Side-chain changes in a minibinder against a bacterial response regulator receiver domain

The surface this binder covers is mostly one helix of the target, together with the start of another helix and the adjoining loops. It mixes hydrophobic side chains with acidic and basic ones. The target is a bacterial response regulator receiver domain-containing protein, and the binder is a 94-residue minibinder.

Target sequence: MASVLVVDDEFGITEVLDALLTDAGHHVRRAINGRQALELVHEQRPDLILLDMMMPIMDGPTTLKAIRSDPQSASTPVILMSSLPPDKVVKMVDQAFESILTKPFRAKDAIEAINTALTGSA

Starting binder sequence: DYELYEEVKRVIKEVKRKQGIPENPEIEASIKDYPLGTPVSQALAILFRELIRTKVSPSLKIKFHRALARYLLSEKAEDLREVAKVLREIIKEN

The two are predicted to dock like this:
């Protein structure tokens, strides 16, 4: 069982991820923007963050940078979610992340990425 | 399969009606084909969230959750049929 924070303002995607992760026995918290995400991280460090990069393009890298700048969350694994191709996303961030889920992605691929990130961070 | 999707949409509406769950146009507008899953899978996940606070028996909520998660992962018609079957059991409960 792990604590997962899902950061995305698209209600359908977050409900699907919540249903999948809670069925797998994980605890899920949800944020609709980076500011809310940082508040939740400060309340309790999650074991994993799924971070949407779509909301203003500049905010994605800013949110990840803020996560890495706080000692409490600096090593927390982050999976990025984006409609942009991975080669473009990699050029937009200079902070560490586990992987990129390119929208549209399948639930199976999301679960595999999540499990890999959680196992690698043990 | 179009017929199965239309059947599931009708069953979702009937569950909502029986449980007193109002239609929410803003949530309906937020359902999209593109980012993850299908409109049906998103509607089902939303319904599961909405059922948490209802009087539906805990055993049926768990059964729905398990069937839903299986369908979301497999995307197979047979798994969607099982979801629909569980939703019909919820309708019959009251």
């Amino acid at each position: 069982m792990a604590s997962v924070l899902v950061v995305d303002d698209e209600f359908g995607i977050t409900e699907v991820l919540d249903a999948l992760l809670t069925d797998a026995g994980h605890h899920v918290r949800r944020a609709i923007n980076g500011r809310q995400a940082l508040e939740l991280v400060h309340e309790q460090r999650p074991d994993l963050i799924l971070l949407d990069m779509m909301m203003p393009i500049m905010d994605g890298p800013t949110t990840l940078k803020a996560i890495r700048s706080d000692p409490q969350s600096a090593s927390t694994p982050v999976i990025l979610m984006s409609s942009l191709p991975p080669d473009k996303v990699v050029k937009m961030v200079d902070q560490a992340f586990e992987s990129i889920l390119t929208k549209p992605f399948r639930a199976k691929d999301a679960i595999e990425a999540i499990n890999t990130a959680l196992t690698g961070s043990a | 399969d179009y017929e199965l999707y239309e059947e599931v949409k009708r069953v979702i509406k009937e569950v909502k009606r029986k449980q007193g769950i109002p239609e929410n146009p803003e949530i309906e507008a937020s359902i999209k084909d593109y980012p993850l899953g299908t409109p049906v899978s998103q509607a089902l996940a939303i319904l599961f969230r909405e059922l948490i606070r209802t009087k539906v028996s805990p055993s049926l909520k768990i059964k729905f959750h398990r069937a839903l998660a299986r369908y979301l992962l497999s995307e197979k018609a047979e798994d969607l049929r099982e979801v629909a079957k569980v939703l019909r059991e919820i309708i019959k409960e009251n």

All structures and binding outcomes here come from computation, not experiment. Each candidate changes the binder and is compared with the baseline, the best design up to that point.

1. Q42N shortens Gln42, which sits in binder helix 3 and rests against target Gly12. Is binding stronger or weaker? Prediction: Much weaker. The candidate cannot be placed reliably on the target, so there are no contacts to explain why removing one methylene group costs so much. The starting design remains the baseline.

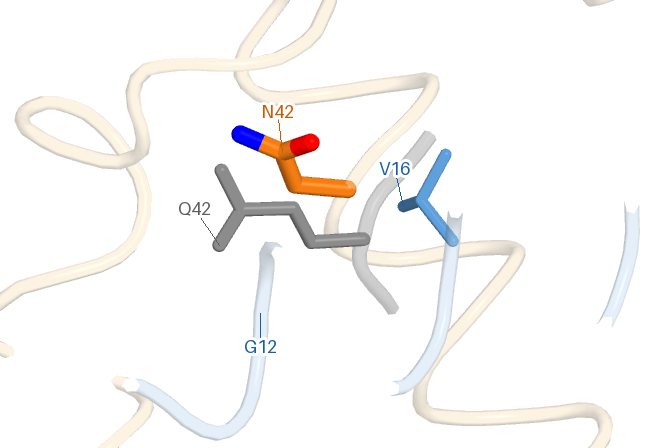
Q42N beside target Gly12 and Val16, with the old side chain in gray, the new one in orange and target residues in blue. Throughout, dashed lines are the polar contacts of just the one model drawn; the text follows the consensus of the predictions, so the two can differ.

2. R66M replaces Arg66 in binder helix 4, which forms a salt bridge with target Asp23. Is this candidate worse at binding than the baseline? Prediction: Yes, far worse, and no dependable bound arrangement emerges. Methionine is long but uncharged, so losing the attraction to Asp23 is a plausible cause. Arg66 stays.

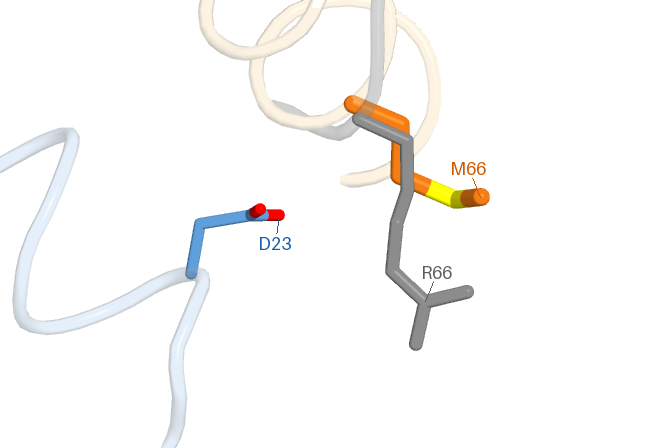
R66M with target Asp23.

3. R49G/A69V alters two binder helices. Arg49 in helix 3 lies against target Glu15 and forms salt bridges with Glu15 and Asp18, while sitting close to the target's Arg30. Ala69 in helix 4 touches target Asp23. Should we worry that this pair wrecks binding? Prediction: No, it should enhance binding greatly, and both changes enter the baseline. Gly49 only grazes Glu15, Val69 reaches target Leu20 as well as Asp23, and binder Ile46 gains contact with target Gly12. Relief of repulsion from Arg30 and fuller hydrophobic packing may outweigh the lost salt bridges, though neither change can be credited alone.

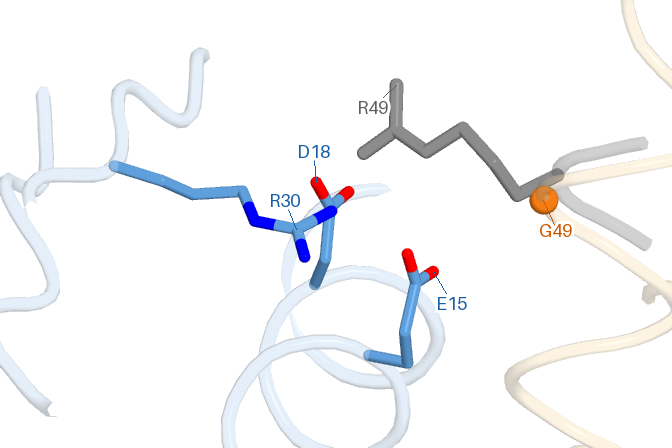
R49G with target Glu15, Asp18 and Arg30.

4. In L36Q/H65K, the first change replaces Leu36 of binder helix 3, nestled among target Ile13, Val16, Leu17, Phe105, Arg106 and Ala107. The second replaces His65 of helix 4, which hydrogen-bonds to the backbone of target Ala19 and leans on Thr22 and Asp23. Does the pair make the binder stickier? Prediction: No, far less sticky, so neither change is kept. Gln36 has no lasting contact, while Lys65 stays against Thr22 and Asp23 and hydrogen-bonds to Thr22. The binder shifts, its Pro35 losing target Lys103 and a backbone hydrogen bond to Phe105, and its Val69 losing target Leu20. A polar amide probably suits the greasy patch poorly, but the lysine may share the blame.

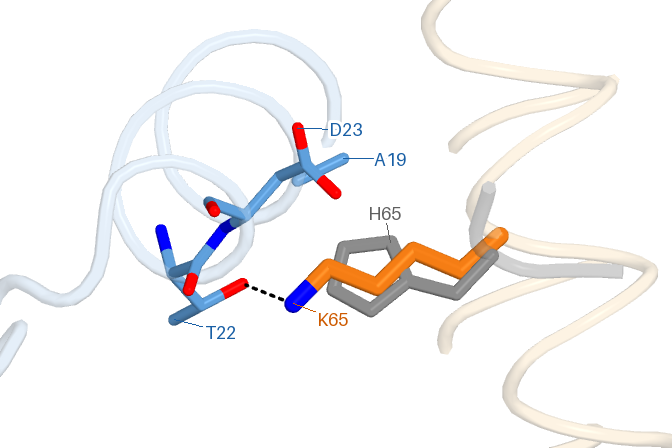
H65K with target Ala19, Thr22 and Asp23.

5. L36W/Q42H puts rings in place of binder Leu36, in the patch around target Ile13 and Val16, and binder Gln42, against target Gly12. Is binding tighter or looser? Prediction: Much looser, and the baseline stands. The binder docks differently, with Trp36 making no consistent contact and His42 lying on target Pro104. One or both rings may fit poorly in the original arrangement.

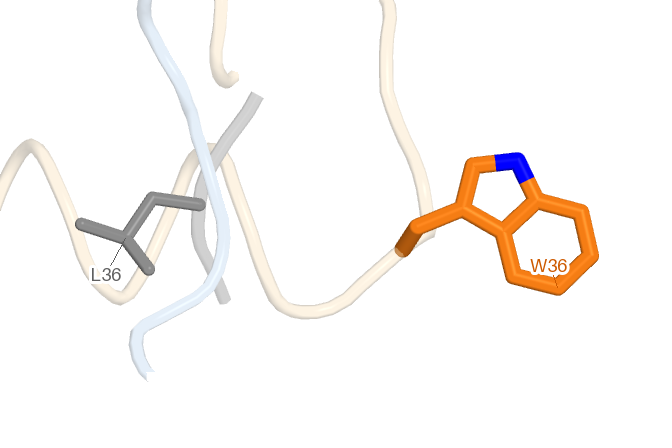
L36W, with the old binder laid onto the new pose and no target residue near enough to draw.

6. L68R puts a charge at Leu68 in binder helix 4, which only brushes target Ala19. Which word fits the resulting binding, stronger or weaker? Prediction: Weaker, by a wide margin, with no trustworthy placement on the target. Leucine may support the binder's own packing, or arginine may find no room at the interface. Leu68 is retained.

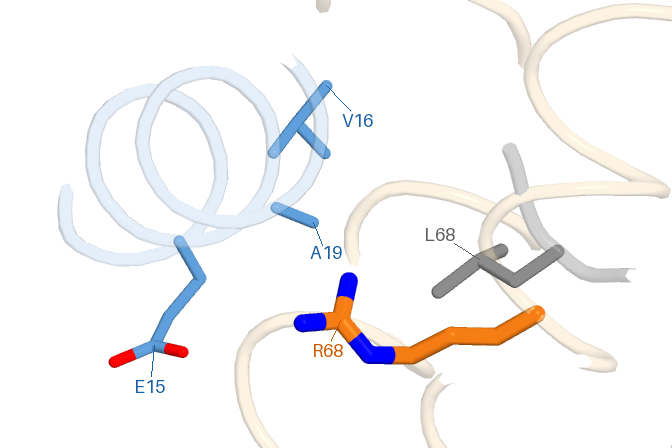
L68R with target Glu15, Val16 and Ala19.

7. Q42Y brings a large aromatic side chain to binder position 42, where glutamine meets target Gly12. Does this candidate bind worse than the baseline? Prediction: Yes, far worse, so Gln42 stays. Tyr42 lies against target Ile13, Lys103 and Pro104 in a different binding arrangement. Glycine has no side chain and lets helices approach closely, so the fit here probably depends on the exact shape of the residue opposite it.

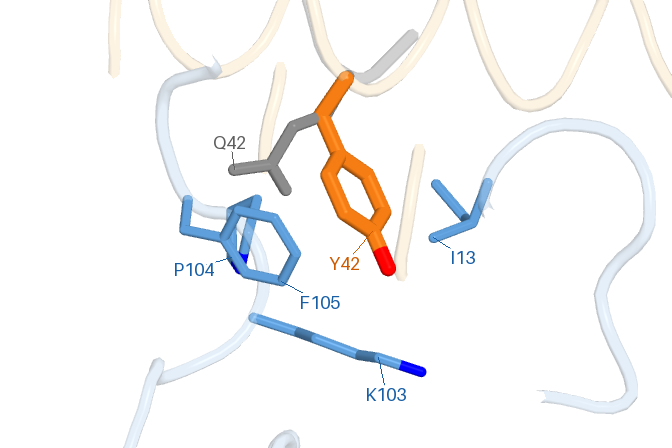
Q42Y with target Ile13, Lys103, Pro104 and Phe105, the old binder laid onto the new pose.

8. H65R replaces only binder His65, which hydrogen-bonds to the target's Ala19 backbone and touches Thr22 and Asp23. Is there reason to fear for binding? Prediction: Yes, binding is expected to worsen sharply, and the change is dropped. Arg65 still touches Thr22 and Asp23 and adds a salt bridge to Asp23, while binder Tyr34 gains contact with target Pro104. The backbone hydrogen bond is gone, however, suggesting that histidine's compact fit is worth more here than an added charge pair.

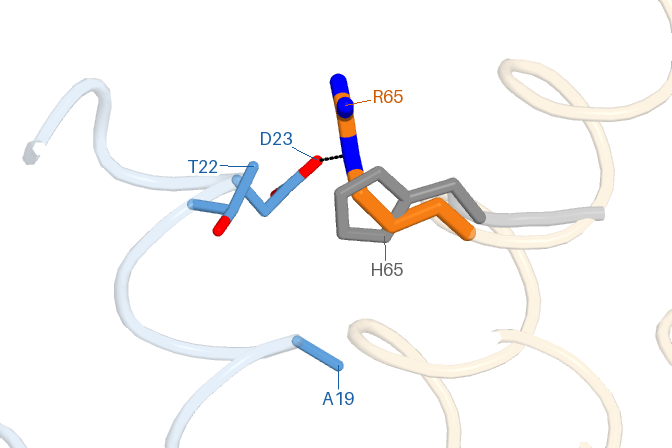
H65R with target Ala19, Thr22 and Asp23.

9. A45W/I46W enlarges two neighbors in binder helix 3. Ala45 sits against target Glu15 and Val16, and Ile46 against target Phe11, Gly12 and Glu15. Is the binder stickier with two tryptophans? Prediction: No, much less sticky, and no convincing complex forms in the model. This closely packed face likely lacks room for so much bulk, though the two effects cannot be separated. Neither change is kept.

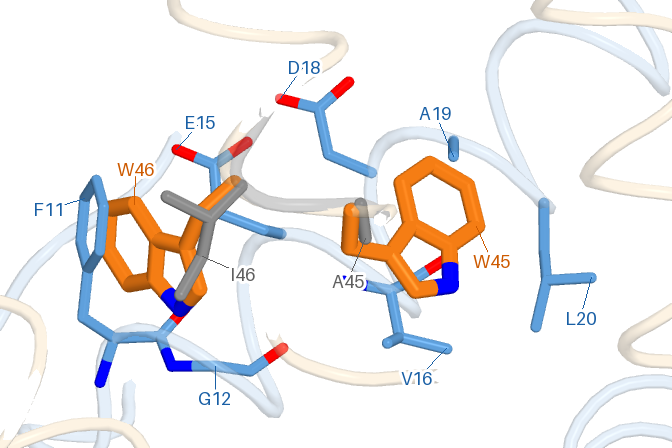
A45W/I46W laid onto the earlier design's pose, with target residues including Phe11, Gly12, Glu15 and Val16.

10. S74Y changes Ser74, at the end of binder helix 4, which has no persistent contact with the target. Tighter or looser binding? Prediction: Far looser, and the binder's position becomes uncertain. The contacts do not explain this result. Ser74 stays.

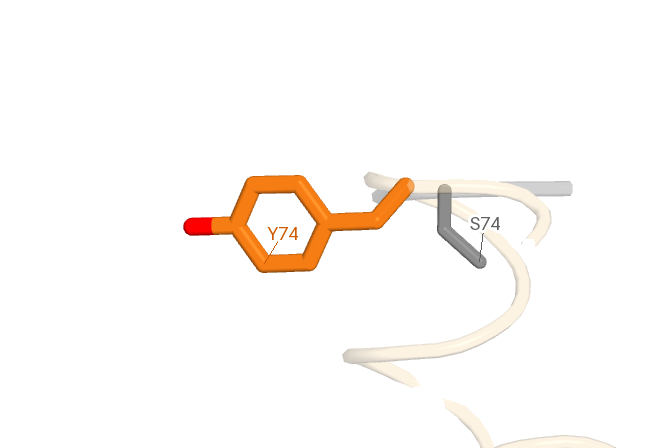
S74Y laid onto the earlier design's pose, with no target residue near enough to draw.

11. F48R swaps an aromatic ring for a positive charge in binder helix 3, where Phe48 makes no regular contact with the target. Does binding come out stronger or weaker? Prediction: Stronger, and F48R joins the baseline. Arg48 forms a salt bridge with target Asp18 and rests on Ala19, although binder Pro35 loses contact with target Lys103. The gain likely comes from a long, charged side chain reaching an acidic partner from a previously idle position.

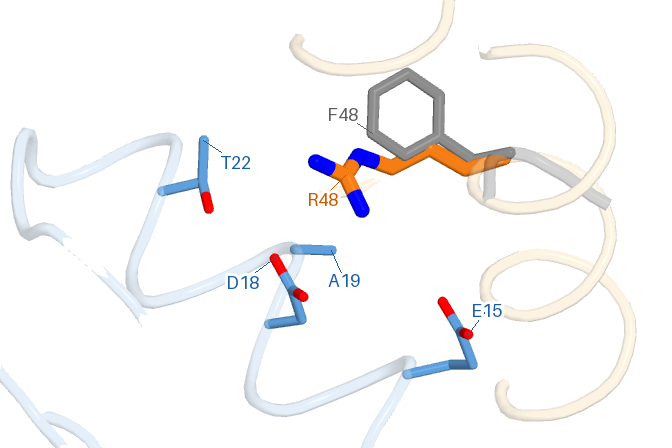
F48R with target Glu15, Asp18, Ala19 and Thr22.

12. Y34S/I46N changes binder Tyr34, a loop residue that skims target Pro104, and binder Ile46, which covers target Phe11, Gly12 and Glu15. Is this candidate a poorer binder than the baseline? Prediction: Yes, poorer, and it is set aside. Ser34 makes only glancing contact with target Glu10, Gly12 and Ile13, and Asn46 keeps just Phe11. Binder Leu36 also loses target Ala107. New contacts from binder Pro35 to target Lys103 and Pro104, and a salt bridge from binder Glu75 to target Arg106, do not appear to compensate. Thinner packing at position 46 may be responsible, but Y34S could contribute.

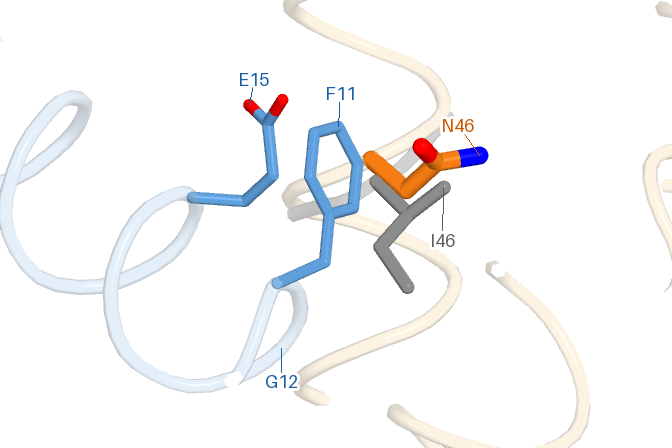
I46N with target Phe11, Gly12 and Glu15.

13. I46K places a lysine where binder Ile46 meets target Phe11, Gly12 and Glu15. Should we be concerned about binding? Prediction: Yes, it is expected to suffer badly, so Ile46 stays. Lys46 touches only Glu15, without forming a salt bridge. Binder His65 trades its hydrogen bond to the target's Ala19 backbone for one to Asp23, and binder Val69 loses target Leu20, although binder Glu75 pairs with target Arg106. Together with the asparagine candidate, this suggests that position 46 needs a hydrophobic side chain over Phe11 and Gly12.

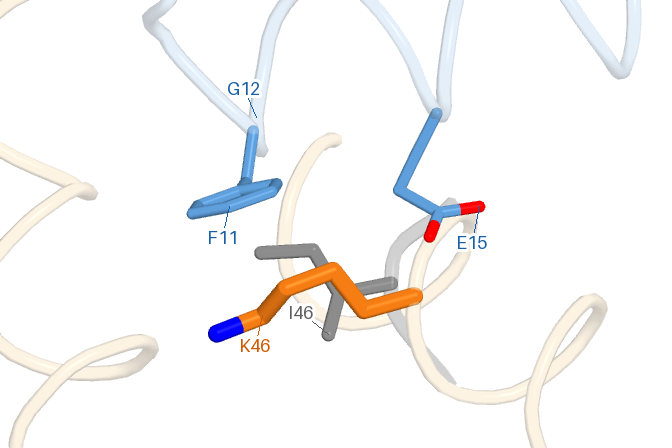
I46K with target Phe11, Gly12 and Glu15.

14. D33K/P39Q changes Asp33 in a binder loop and Pro39 in binder helix 3, neither of which holds a contact with the target. Does the pair make the binder stickier? Prediction: Yes, stickier, and both changes are carried forward. Lys33 forms a salt bridge with target Glu10, while Gln39 finds no regular partner. Binder Glu75 gains a salt bridge with target Arg106, and binder Leu36 loses target Val16, Phe105 and Arg106. Reversing a negative charge near Glu10 is a plausible benefit, but removing a proline could also alter the helix, so the credit cannot be assigned.

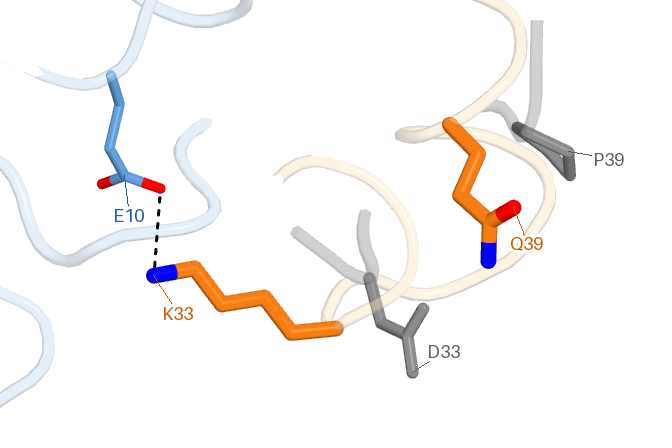
D33K/P39Q with target Glu10.

15. Q42S/R48M shrinks binder Gln42, which touches target Gly12, and removes the charge of binder Arg48, which pairs with target Asp18 and rests on Ala19. Does binding tighten or loosen? Prediction: It loosens, and the baseline holds. Ser42 still touches Gly12 and Met48 still touches Ala19, but the salt bridge is gone. Binder Pro35 gains target Pro104, and binder His65 loses target Asp23. The missing charge pair is a likely cause, though the serine may matter too.

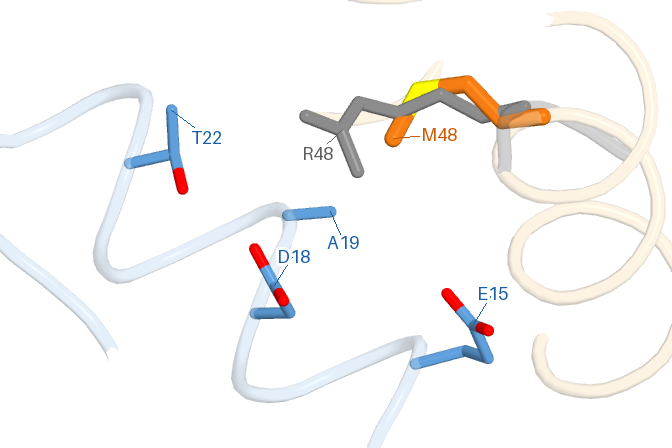
R48M with target Glu15, Asp18, Ala19 and Thr22.

16. G49Q restores a side chain at binder position 49, where glycine scarcely reaches target Glu15. Stronger or weaker binding? Prediction: Neither; it is about equal, and Gly49 stays. Gln49 lies against Glu15, and binder His65 adds packing against target Ala19. The position evidently has room for more than glycine, which hints that any drawback of the original arginine lay in its charge or greater length.

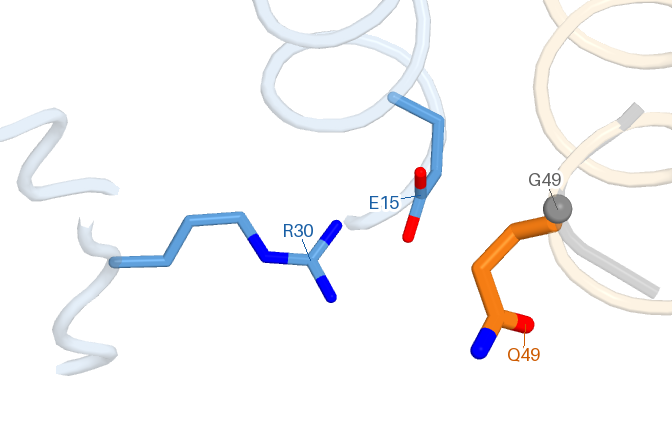
G49Q with target Glu15 and Arg30.

17. S41K/H65R adds positive charge to two binder helices. Ser41 in helix 3 lightly touches target Val16, and His65 in helix 4 hydrogen-bonds to the target's Ala19 backbone while contacting Thr22 and Asp23. Is binding worse than the baseline's? Prediction: Yes, far worse, with no reliable bound structure, and neither change is kept. H65R was already unfavorable alone on an earlier baseline and may be enough to explain this, leaving the effect of Lys41 unknown.

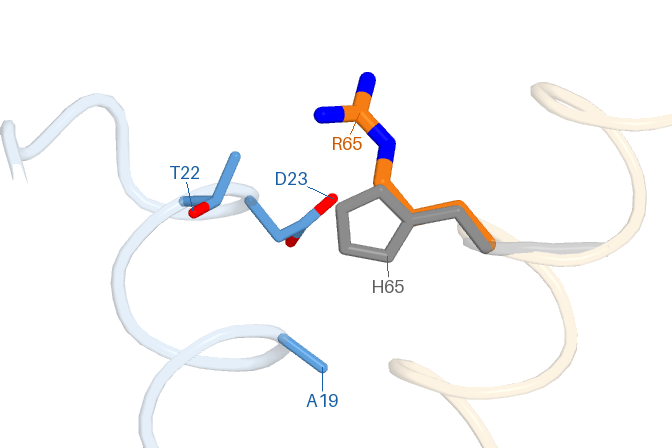
H65R laid onto the earlier design's pose, with target Ala19, Thr22 and Asp23.

18. V69L lengthens Val69 in binder helix 4, which in the current baseline touches target Asp23. Does leucine make the binder stickier? Prediction: No, less sticky, so Val69 stays. Leu69 reaches target Ala19, Leu20 and Asp23, and binder Thr38 meets target Pro104. However, binder His65 loses its hydrogen bond to the Ala19 backbone and its packing against target Thr22 and Asp23. The larger side chain probably displaces the histidine, which lies one helical turn away.

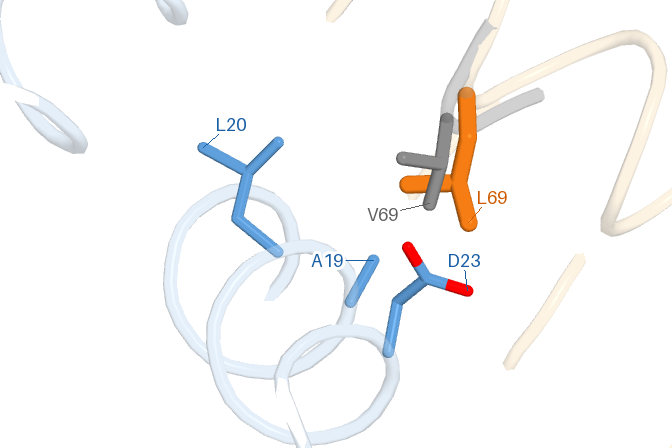
V69L with target Ala19, Leu20 and Asp23.

The best design overall is candidate 14, which carries D33K/P39Q/F48R/R49G/A69V. It is predicted to bind far better than the starting design, and its interface is modelled with confidence.

Final binder sequence: DYELYEEVKRVIKEVKRKQGIPENPEIEASIKKYPLGTQVSQALAILRGELIRTKVSPSLKIKFHRALVRYLLSEKAEDLREVAKVLREIIKEN

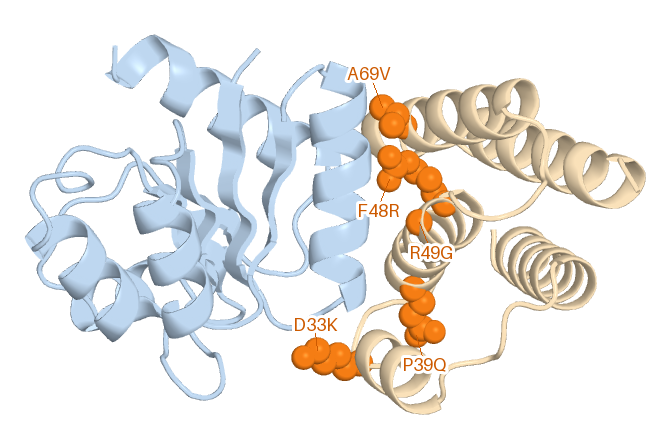
The whole final complex, with the target in pale blue, the binder in pale orange and the side chains that differ from the start as orange spheres.

The predictions favor a binder whose helix 3 fits closely against the target's main contact helix, with Gln42 on target Gly12, a small Ala45 on Glu15 and Val16, and a hydrophobic Ile46 over Phe11 and Gly12. Binder Ile27 also covers Phe11. In binder helix 4 they favor His65 for its hydrogen bond to the target's Ala19 backbone, a modestly sized Val69 beside it, and Leu72 and Leu73 against target Leu20. Complementary charges surround this core, with binder Lys33, Arg48 and Glu75 pairing with target Glu10, Asp18 and Arg106, respectively. At binder position 49, near target Arg30, neutral glycine and glutamine do about equally well.

The predictions disfavor candidates that replace binder Gln42 or His65, put polar side chains at 46, load both 45 and 46 with bulk, or lengthen Val69 to leucine. They also favor leaving binder Arg66, Leu68 and Ser74 alone, and probably Leu36, although none is a main contact in the final model. On this surface, an added contact tends not to help predicted binding when it comes at the expense of the close fit around binder Ile46 and His65.